The target is NIF system FeS cluster assembly NifU C-terminal domain-containing protein.

Target sequence: MKERVEAALDKIKPALQADGGDVTLVDVKDGVVEVKLVGACAGCPMSRLTLKNGIERVLKEEIPEIKEVREVR

Starting antibody Fv, numbered sequentially along each chain: VH: EVQLVESGGGLVKPGGSLKLSCAASGFDLSDYRMSWVRQTPEKRLELVAHIKAFLSRKYYPDTVKGRFTISRDNAKNTLYLQMSSLKSEDTAMYYCTRLPVRGDPKDYWGQGTTLTVSS VL: DIVMTQSHKFMSTSVGDRVSITCKASQDVGDNLAWYQQRPGQSPKLLIYSASSRYTGVPDRFTGSGSGTDFTFTISSVQAEDLAVYYCQQYFNSPVTFGGGTKLEIK

All structures here, and all verdicts on whether a mutation helps or hurts binding, are computed rather than measured.

## Round 1: VL position 95

With VL proline 95 to arginine, the interface is predicted to bind better. Neither residue makes steady contact with the target from this spot in CDR-L3, so the contacts don't explain the gain. Arg95 joins the baseline, the best design so far.

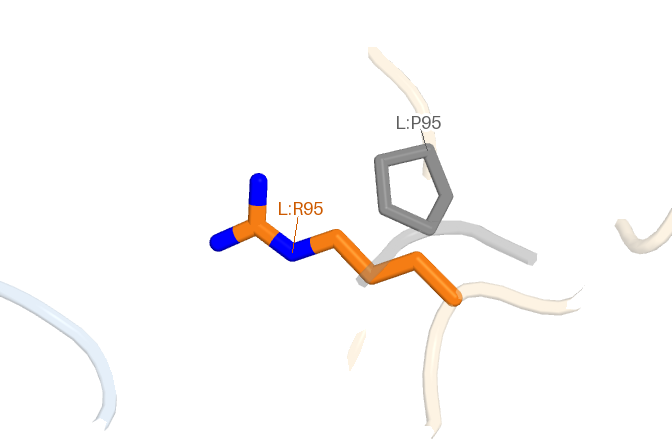
VL proline 95 to arginine, old side chain in gray and new in orange, with no target residue (blue in other close-ups) near enough to draw. Dashes in these pictures mark polar contacts in a single prediction; the description keeps to bonds found in a majority of the models.

## Round 2: VH positions 33, 52 and 54

Mutating VH arginine 33 to lysine, lysine 52 to arginine and phenylalanine 54 to aspartate greatly weakens predicted binding. The variant cannot be placed reliably on the target.

In the baseline, VH Arg33 and Lys52 lie by target Asp19, while VH Phe54 nestles among target Ile12, Ala15, Leu16, Leu51, Gly54 and Ile55. Putting a charge into that greasy patch is the likeliest problem, though it isn't tested alone.

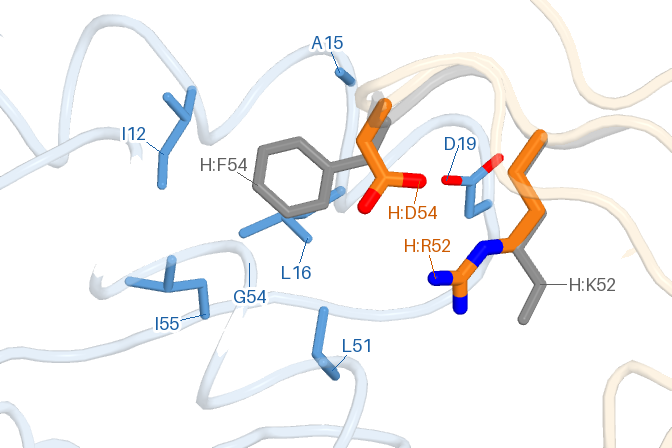
VH phenylalanine 54 to aspartate and lysine 52 to arginine, overlaid on the baseline pose near target Leu16, Asp19, Leu51 and Ile55.

## Round 3: VH 53 and 55, VL 92

The predicted outcome of VH alanine 53 to arginine, VH leucine 55 to phenylalanine and VL phenylalanine 92 to valine is a large loss, with no dependable pose.

Baseline VH Ala53 rests on target Ala15 and makes a backbone hydrogen bond to Asp19. VH Leu55 lies against target Gly54 and Val58, and VL Phe92 has no steady contact. Enlarging both VH residues may crowd CDR-H2 off the target's helices.

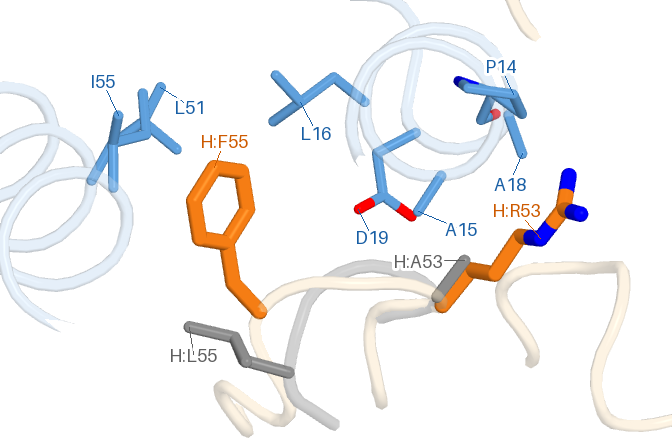
VH leucine 55 to phenylalanine and alanine 53 to arginine, overlaid on the baseline pose near target Ala15, Ala18, Asp19 and Ile55.

## Round 4: VH 53 and 57, VL 92

Computationally, the binder carrying VH alanine 53 to histidine, VH arginine 57 to leucine and VL phenylalanine 92 to methionine binds far less favorably than the baseline.

Histidine may be too bulky beside target Ala15, and the leucine replaces an arginine that leans on target Leu51. Without a trustworthy pose, the cause stays open.

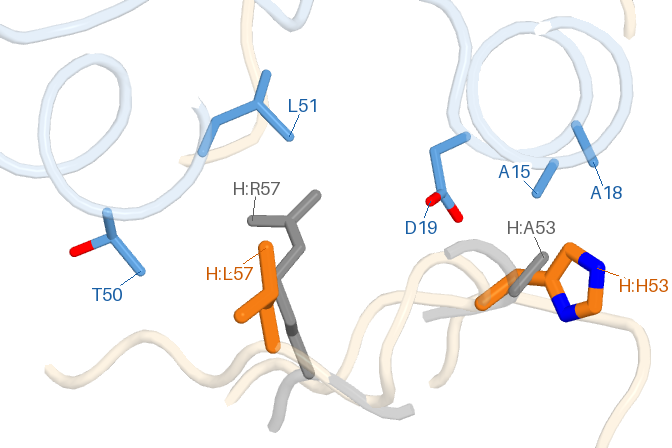
VH alanine 53 to histidine and arginine 57 to leucine, with target Ala15, Ala18, Asp19, Thr50 and Leu51.

## Round 5: VH positions 31 and 52

For the variant with VH aspartate 31 to glycine and lysine 52 to aspartate, the interface is predicted to bind far worse, and its geometry is uncertain.

Baseline VH Asp31 only grazes target Ala18, but VH Lys52 sits against target Asp19. Reversing that lysine's charge would bring two carboxylates together, so repulsion is a plausible cause.

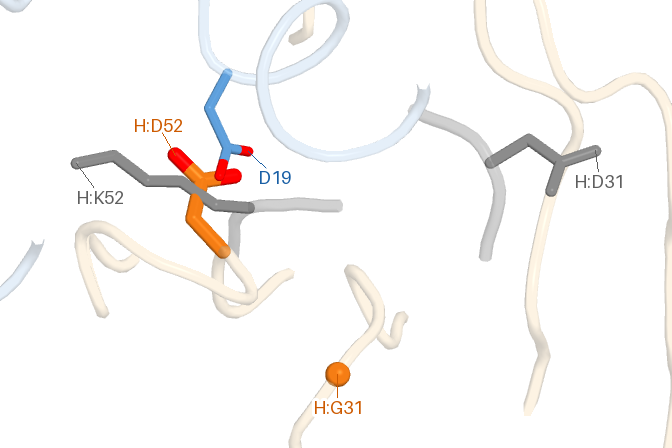
VH lysine 52 to aspartate and aspartate 31 to glycine, with target Asp19.

## Round 6: VH positions 33 and 55

Changing VH arginine 33 to tyrosine and leucine 55 to tyrosine sharply weakens modelled binding, and no clear pose emerges.

VH Arg33 only brushes target Ala18 and Asp19, whereas VH Leu55 fits against target Gly54 and Val58. A long aromatic side chain with a polar tip may suit that helix surface poorly.

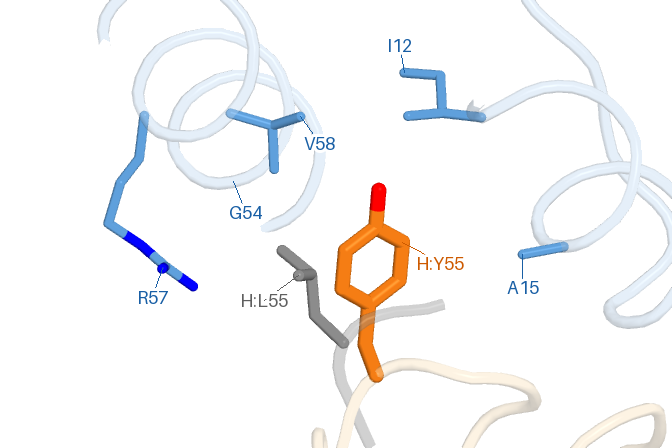
VH leucine 55 to tyrosine, overlaid on the baseline pose near target Gly54, Arg57 and Val58.

## Round 7: VH position 55

The computed result of VH leucine 55 to phenylalanine alone is a large loss. The ring keeps leucine's contacts with target Gly54 and Val58 and adds target Arg57, while over in CDR-H3, VH Arg102 loses target Gly20.

Touching more of the target doesn't guarantee a better fit. Both side chains are hydrophobic, so shape probably matters here, and this mutation may account for much of round 3.

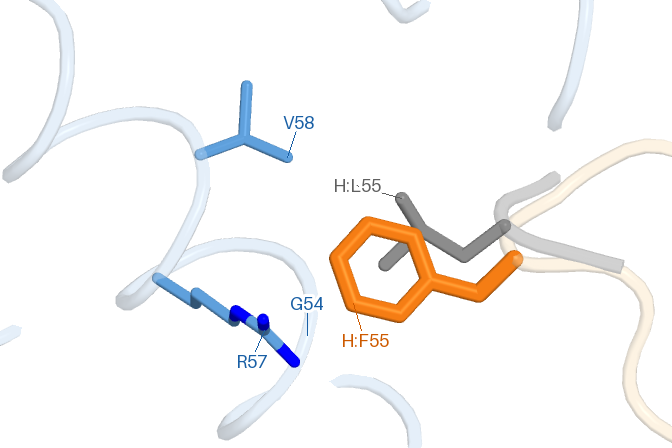
VH leucine 55 to phenylalanine, with target Gly54, Arg57 and Val58.

## Round 8: VH positions 57, 101 and 102

The binder carrying VH arginine 57 to alanine, valine 101 to threonine and arginine 102 to lysine is predicted to bind less favorably than the baseline.

VH Thr101, similar in shape to valine, stays on target Asp19 and Gly20. But VH Ala57 no longer reaches target Leu51, and VH Lys102 lets go of Gly20. Those losses seem to outweigh a new contact between VL Asn93 and target Gly43.

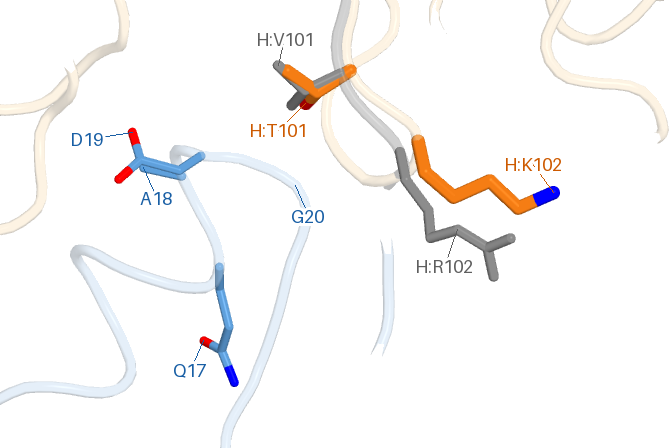
VH valine 101 to threonine and arginine 102 to lysine, with target Gln17, Ala18, Asp19 and Gly20.

## Round 9: VH positions 31 and 55

With VH aspartate 31 to serine and leucine 55 to phenylalanine, the interface is expected to bind far worse. There is no reliable pose to inspect, but round 7 points to the phenylalanine beside target Gly54 and Val58. Changing the peripheral VH Asp31 doesn't rescue it, and the baseline is still the round 1 design.

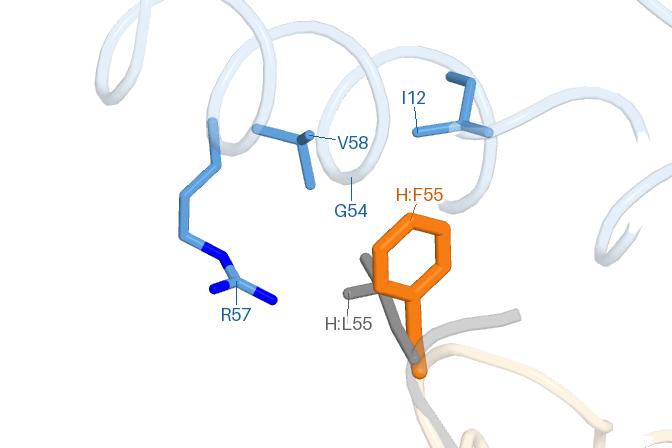
VH leucine 55 to phenylalanine, overlaid on the baseline pose near target Ile12, Gly54, Arg57 and Val58.

## Round 10: VH positions 52 and 53

Mutating VH lysine 52 to histidine and alanine 53 to valine strengthens predicted binding. His52 stays against target Asp19. Val53 keeps alanine's contact with target Ala15 and its backbone hydrogen bond to Asp19, and also reaches Ala18. Elsewhere, VH Arg102 picks up target Gly39, and VL Asn93 hydrogen-bonds to the backbone of target Gly43.

A small branched side chain plausibly fills space beside the target's alanines where arginine and histidine are too large. Neither mutation is isolated, and both enter the baseline.

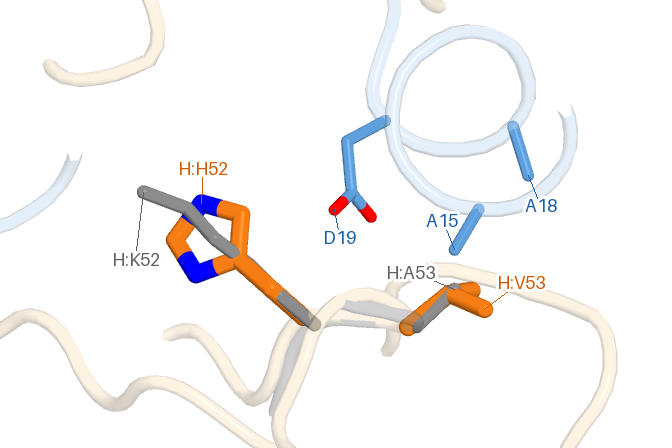
VH alanine 53 to valine and lysine 52 to histidine, with target Ala15, Ala18 and Asp19.

## Round 11: VH 33 and 52, VL 32

The predicted outcome of VH arginine 33 to leucine, VH histidine 52 to lysine and VL asparagine 32 to arginine is an improvement. VH Leu33 settles against target Asp19, which arginine only skimmed, and the restored Lys52 stays there too. VL Arg32 has no steady contact.

VH Arg57 now forms a salt bridge with target Asp19 and VH Phe54 extends to target Val58, although VL Asn93 releases target Gly43. Removing Arg33 may let its neighbors arrange themselves better around the aspartate. All three mutations carry forward.

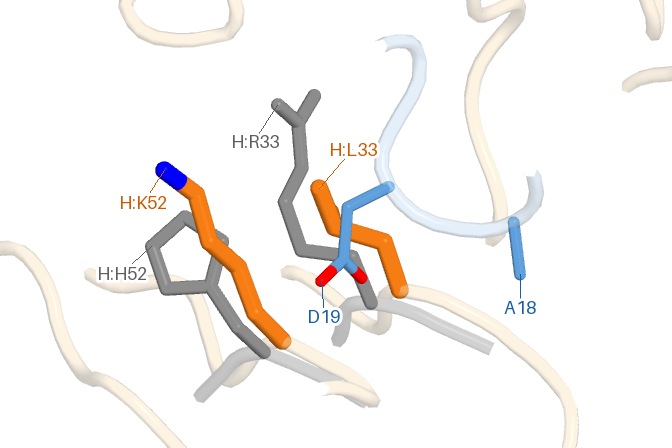
VH arginine 33 to leucine and histidine 52 to lysine, with target Ala18 and Asp19.

## Round 12: VH position 57

Computationally, the binder carrying VH arginine 57 to isoleucine binds less favorably than the baseline. The salt bridge to target Asp19 disappears, and isoleucine finds no steady partner in return, which probably explains the drop. VH Phe54 also trades target Leu51 and Val58 for Thr50, and VL Arg95 loses a contact it has by now acquired with target Cys44.

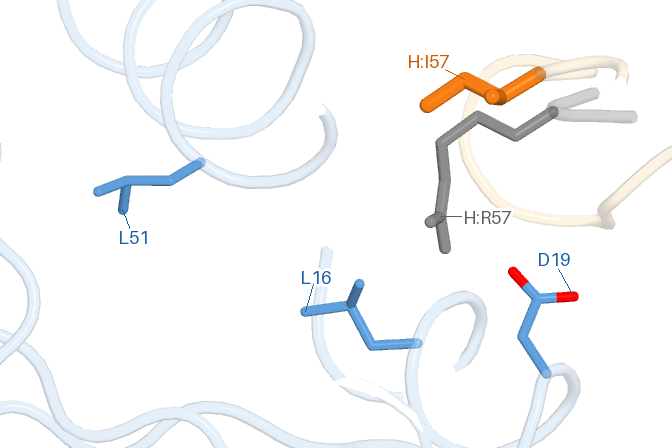
VH arginine 57 to isoleucine, with target Leu16, Asp19 and Leu51.

## Round 13: VH 31 and 57, VL 92 and 94

For the variant combining VH aspartate 31 to lysine, VH arginine 57 to isoleucine, VL phenylalanine 92 to isoleucine and VL serine 94 to aspartate, the interface is predicted to bind better.

The salt bridge goes again, but this time VH Ile57 lies against target Thr50 and Leu51, and that nonpolar packing may compensate. The other mutations do little directly: VH Lys31 grazes target Ala18 as aspartate did, VL Ile92 just reaches target Gly39, and VL Asp94 has no steady contact. It is unclear which one matters, but a mutation that loses alone can belong to a winning combination. All four join the baseline.

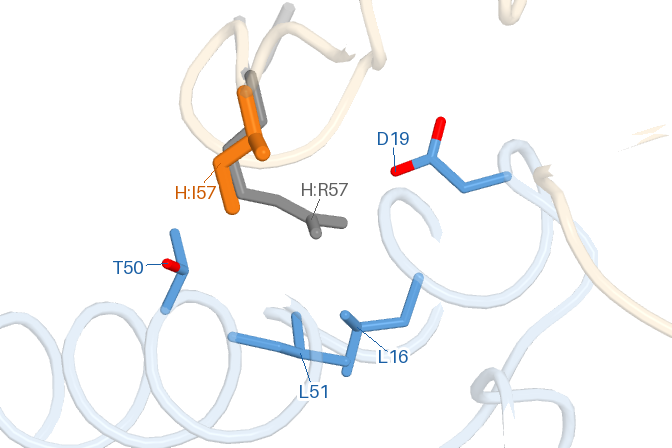
VH arginine 57 to isoleucine, with target Leu16, Asp19, Thr50 and Leu51.

## Round 14: VH positions 52, 55 and 56

Changing VH lysine 52 to phenylalanine, leucine 55 to glycine and serine 56 to glycine greatly weakens computed binding. Phe52 still meets target Asp19 but offers no positive charge, Gly55 gives up target Gly54 and Val58, and position 56 remains out of steady contact. Adjacent glycines may also loosen the loop.

The binder shifts, and VL Asn93 loses target Cys41. A new contact from VH Val53 to Asp19 and a hydrogen bond from VL Asp94 to target Ser47 apparently can't make up the difference.

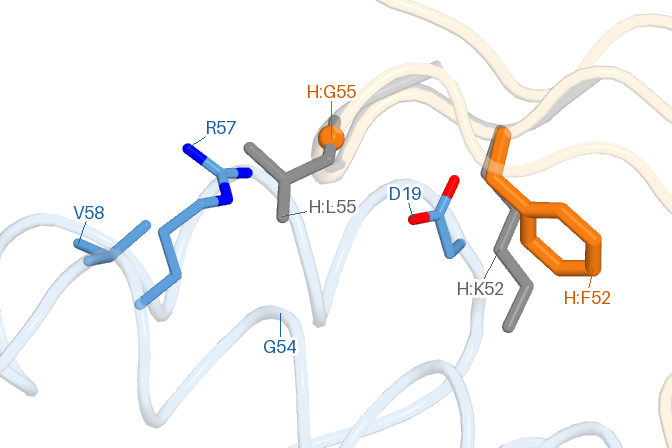
VH lysine 52 to phenylalanine and leucine 55 to glycine, with target Asp19, Gly54, Arg57 and Val58.

## Round 15: VH positions 33, 55 and 102

The modelled result of VH leucine 33 to histidine, leucine 55 to tyrosine and arginine 102 to phenylalanine is a large loss, with no convincing pose. The replaced residues all touch the target, at Asp19, at Gly54 and Val58, and at Gly20 respectively. Another ring at VH 55 is the leading suspect, though any of the three could contribute.

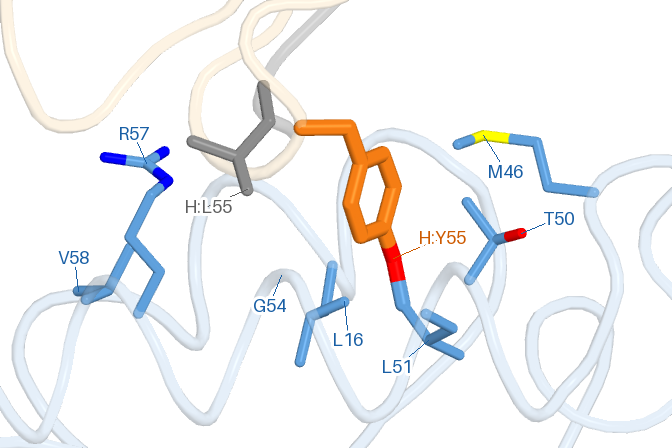
VH leucine 55 to tyrosine, with target residues including Leu51, Gly54, Arg57 and Val58.

## Round 16: VH 55 and 101, VL 93

The binder carrying VH leucine 55 to aspartate, VH valine 101 to methionine and VL asparagine 93 to leucine is predicted to bind far less favorably than the baseline.

VH Asp55 swaps leucine's packing for a salt bridge with target Arg57. VH Met101 keeps target Asp19 but loses Gly20, and VL Leu93 touches target Gly43 instead of Cys41. The new charge pair seems a poor trade for the lost packing.

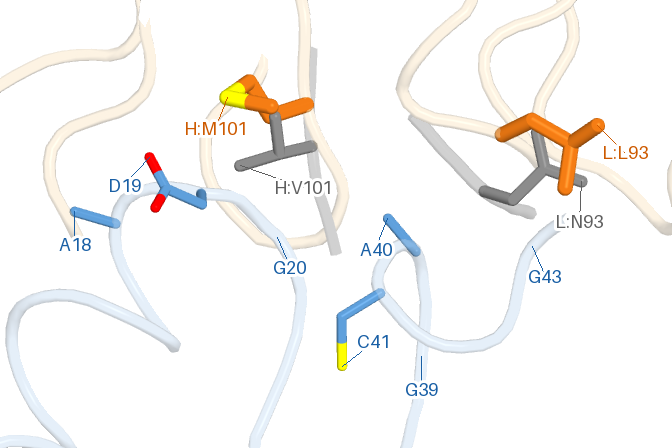
VH valine 101 to methionine and VL asparagine 93 to leucine, with target residues including Asp19, Gly20, Cys41 and Gly43.

## Round 17: VH 57 and VL 92

With VH isoleucine 57 to leucine and VL isoleucine 92 to arginine, the interface is predicted to bind worse. VH Leu57 only skims target Thr50 and leaves Leu51, suggesting that side-chain branching matters here. VL Arg92 makes only glancing contact with target Gly39, Ala40 and Ala42.

VH Lys52 gains a hydrogen bond to target Thr50, and VH Phe54 trades Leu51 for Thr50. VL Asn93 and Arg95 lose target Cys41 and Cys44. Either mutation could be responsible, and neither is kept.

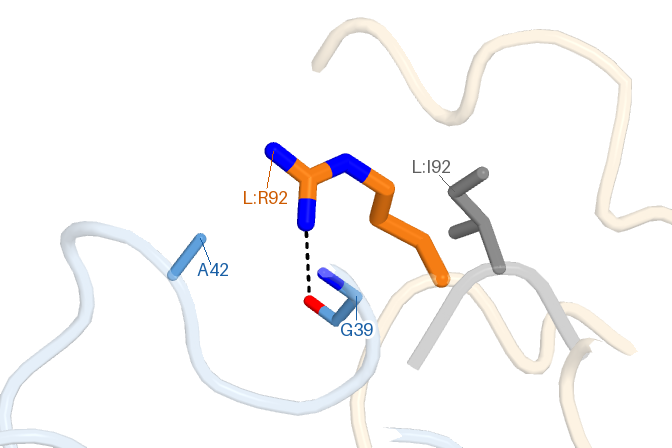
VL isoleucine 92 to arginine, with target Gly39 and Ala42.

## What this target wants

The best design comes from round 13 and is predicted to bind far better than the start, with a confidently modelled interface. Its new residues are VH Lys31, Leu33, Val53 and Ile57, and VL Arg32, Ile92, Asp94 and Arg95.

Final sequence: VH: EVQLVESGGGLVKPGGSLKLSCAASGFDLSKYLMSWVRQTPEKRLELVAHIKVFLSIKYYPDTVKGRFTISRDNAKNTLYLQMSSLKSEDTAMYYCTRLPVRGDPKDYWGQGTTLTVSS VL: DIVMTQSHKFMSTSVGDRVSITCKASQDVGDRLAWYQQRPGQSPKLLIYSASSRYTGVPDRFTGSGSGTDFTFTISSVQAEDLAVYYCQQYINDRVTFGGGTKLEIK

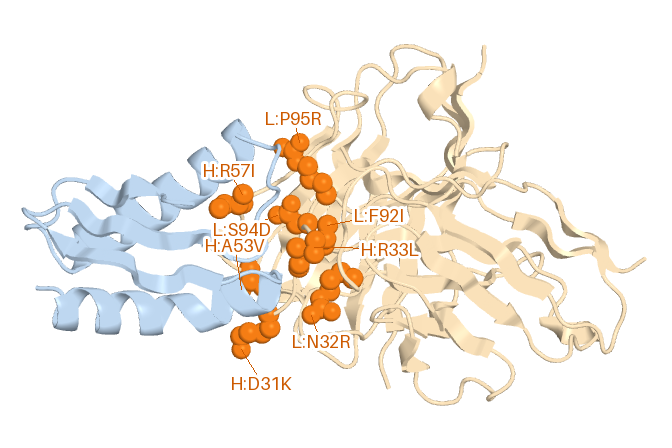
The final complex, with the target in pale blue, the binder in pale orange and side chains that differ from the start as orange spheres.

The predictions favor a closely fitted, hydrophobic CDR-H2 against the target's helices. VH Phe54 is its center, with an aromatic ring in the patch lined by target Ile12, Leu16, Leu51, Ile55 and Val58. Around it, they favor a small nonpolar residue such as valine at VH 53 and leucine at VH 55. VH 57 can work as an arginine paired with target Asp19 or, when its surroundings allow, as an isoleucine on target Thr50 and Leu51.

Target Asp19 is the polar anchor. It takes backbone hydrogen bonds from VH Val53 and Phe54 and is flanked by VH Leu33, Val101 and Lys52, where histidine also appears in a winning design. At the edge, VH Arg102 covers target Gly20, while VL Asn93 and Arg95 meet target Cys41 and Cys44.

The clearest thing to avoid is replacing VH Leu55. Every variant with a ring, a glycine or an aspartate there is predicted to bind far worse, though only phenylalanine is tested alone. On evidence from combined mutations, the predictions also disfavor an acid at VH 52 or 54 and a bulky residue at VH 53.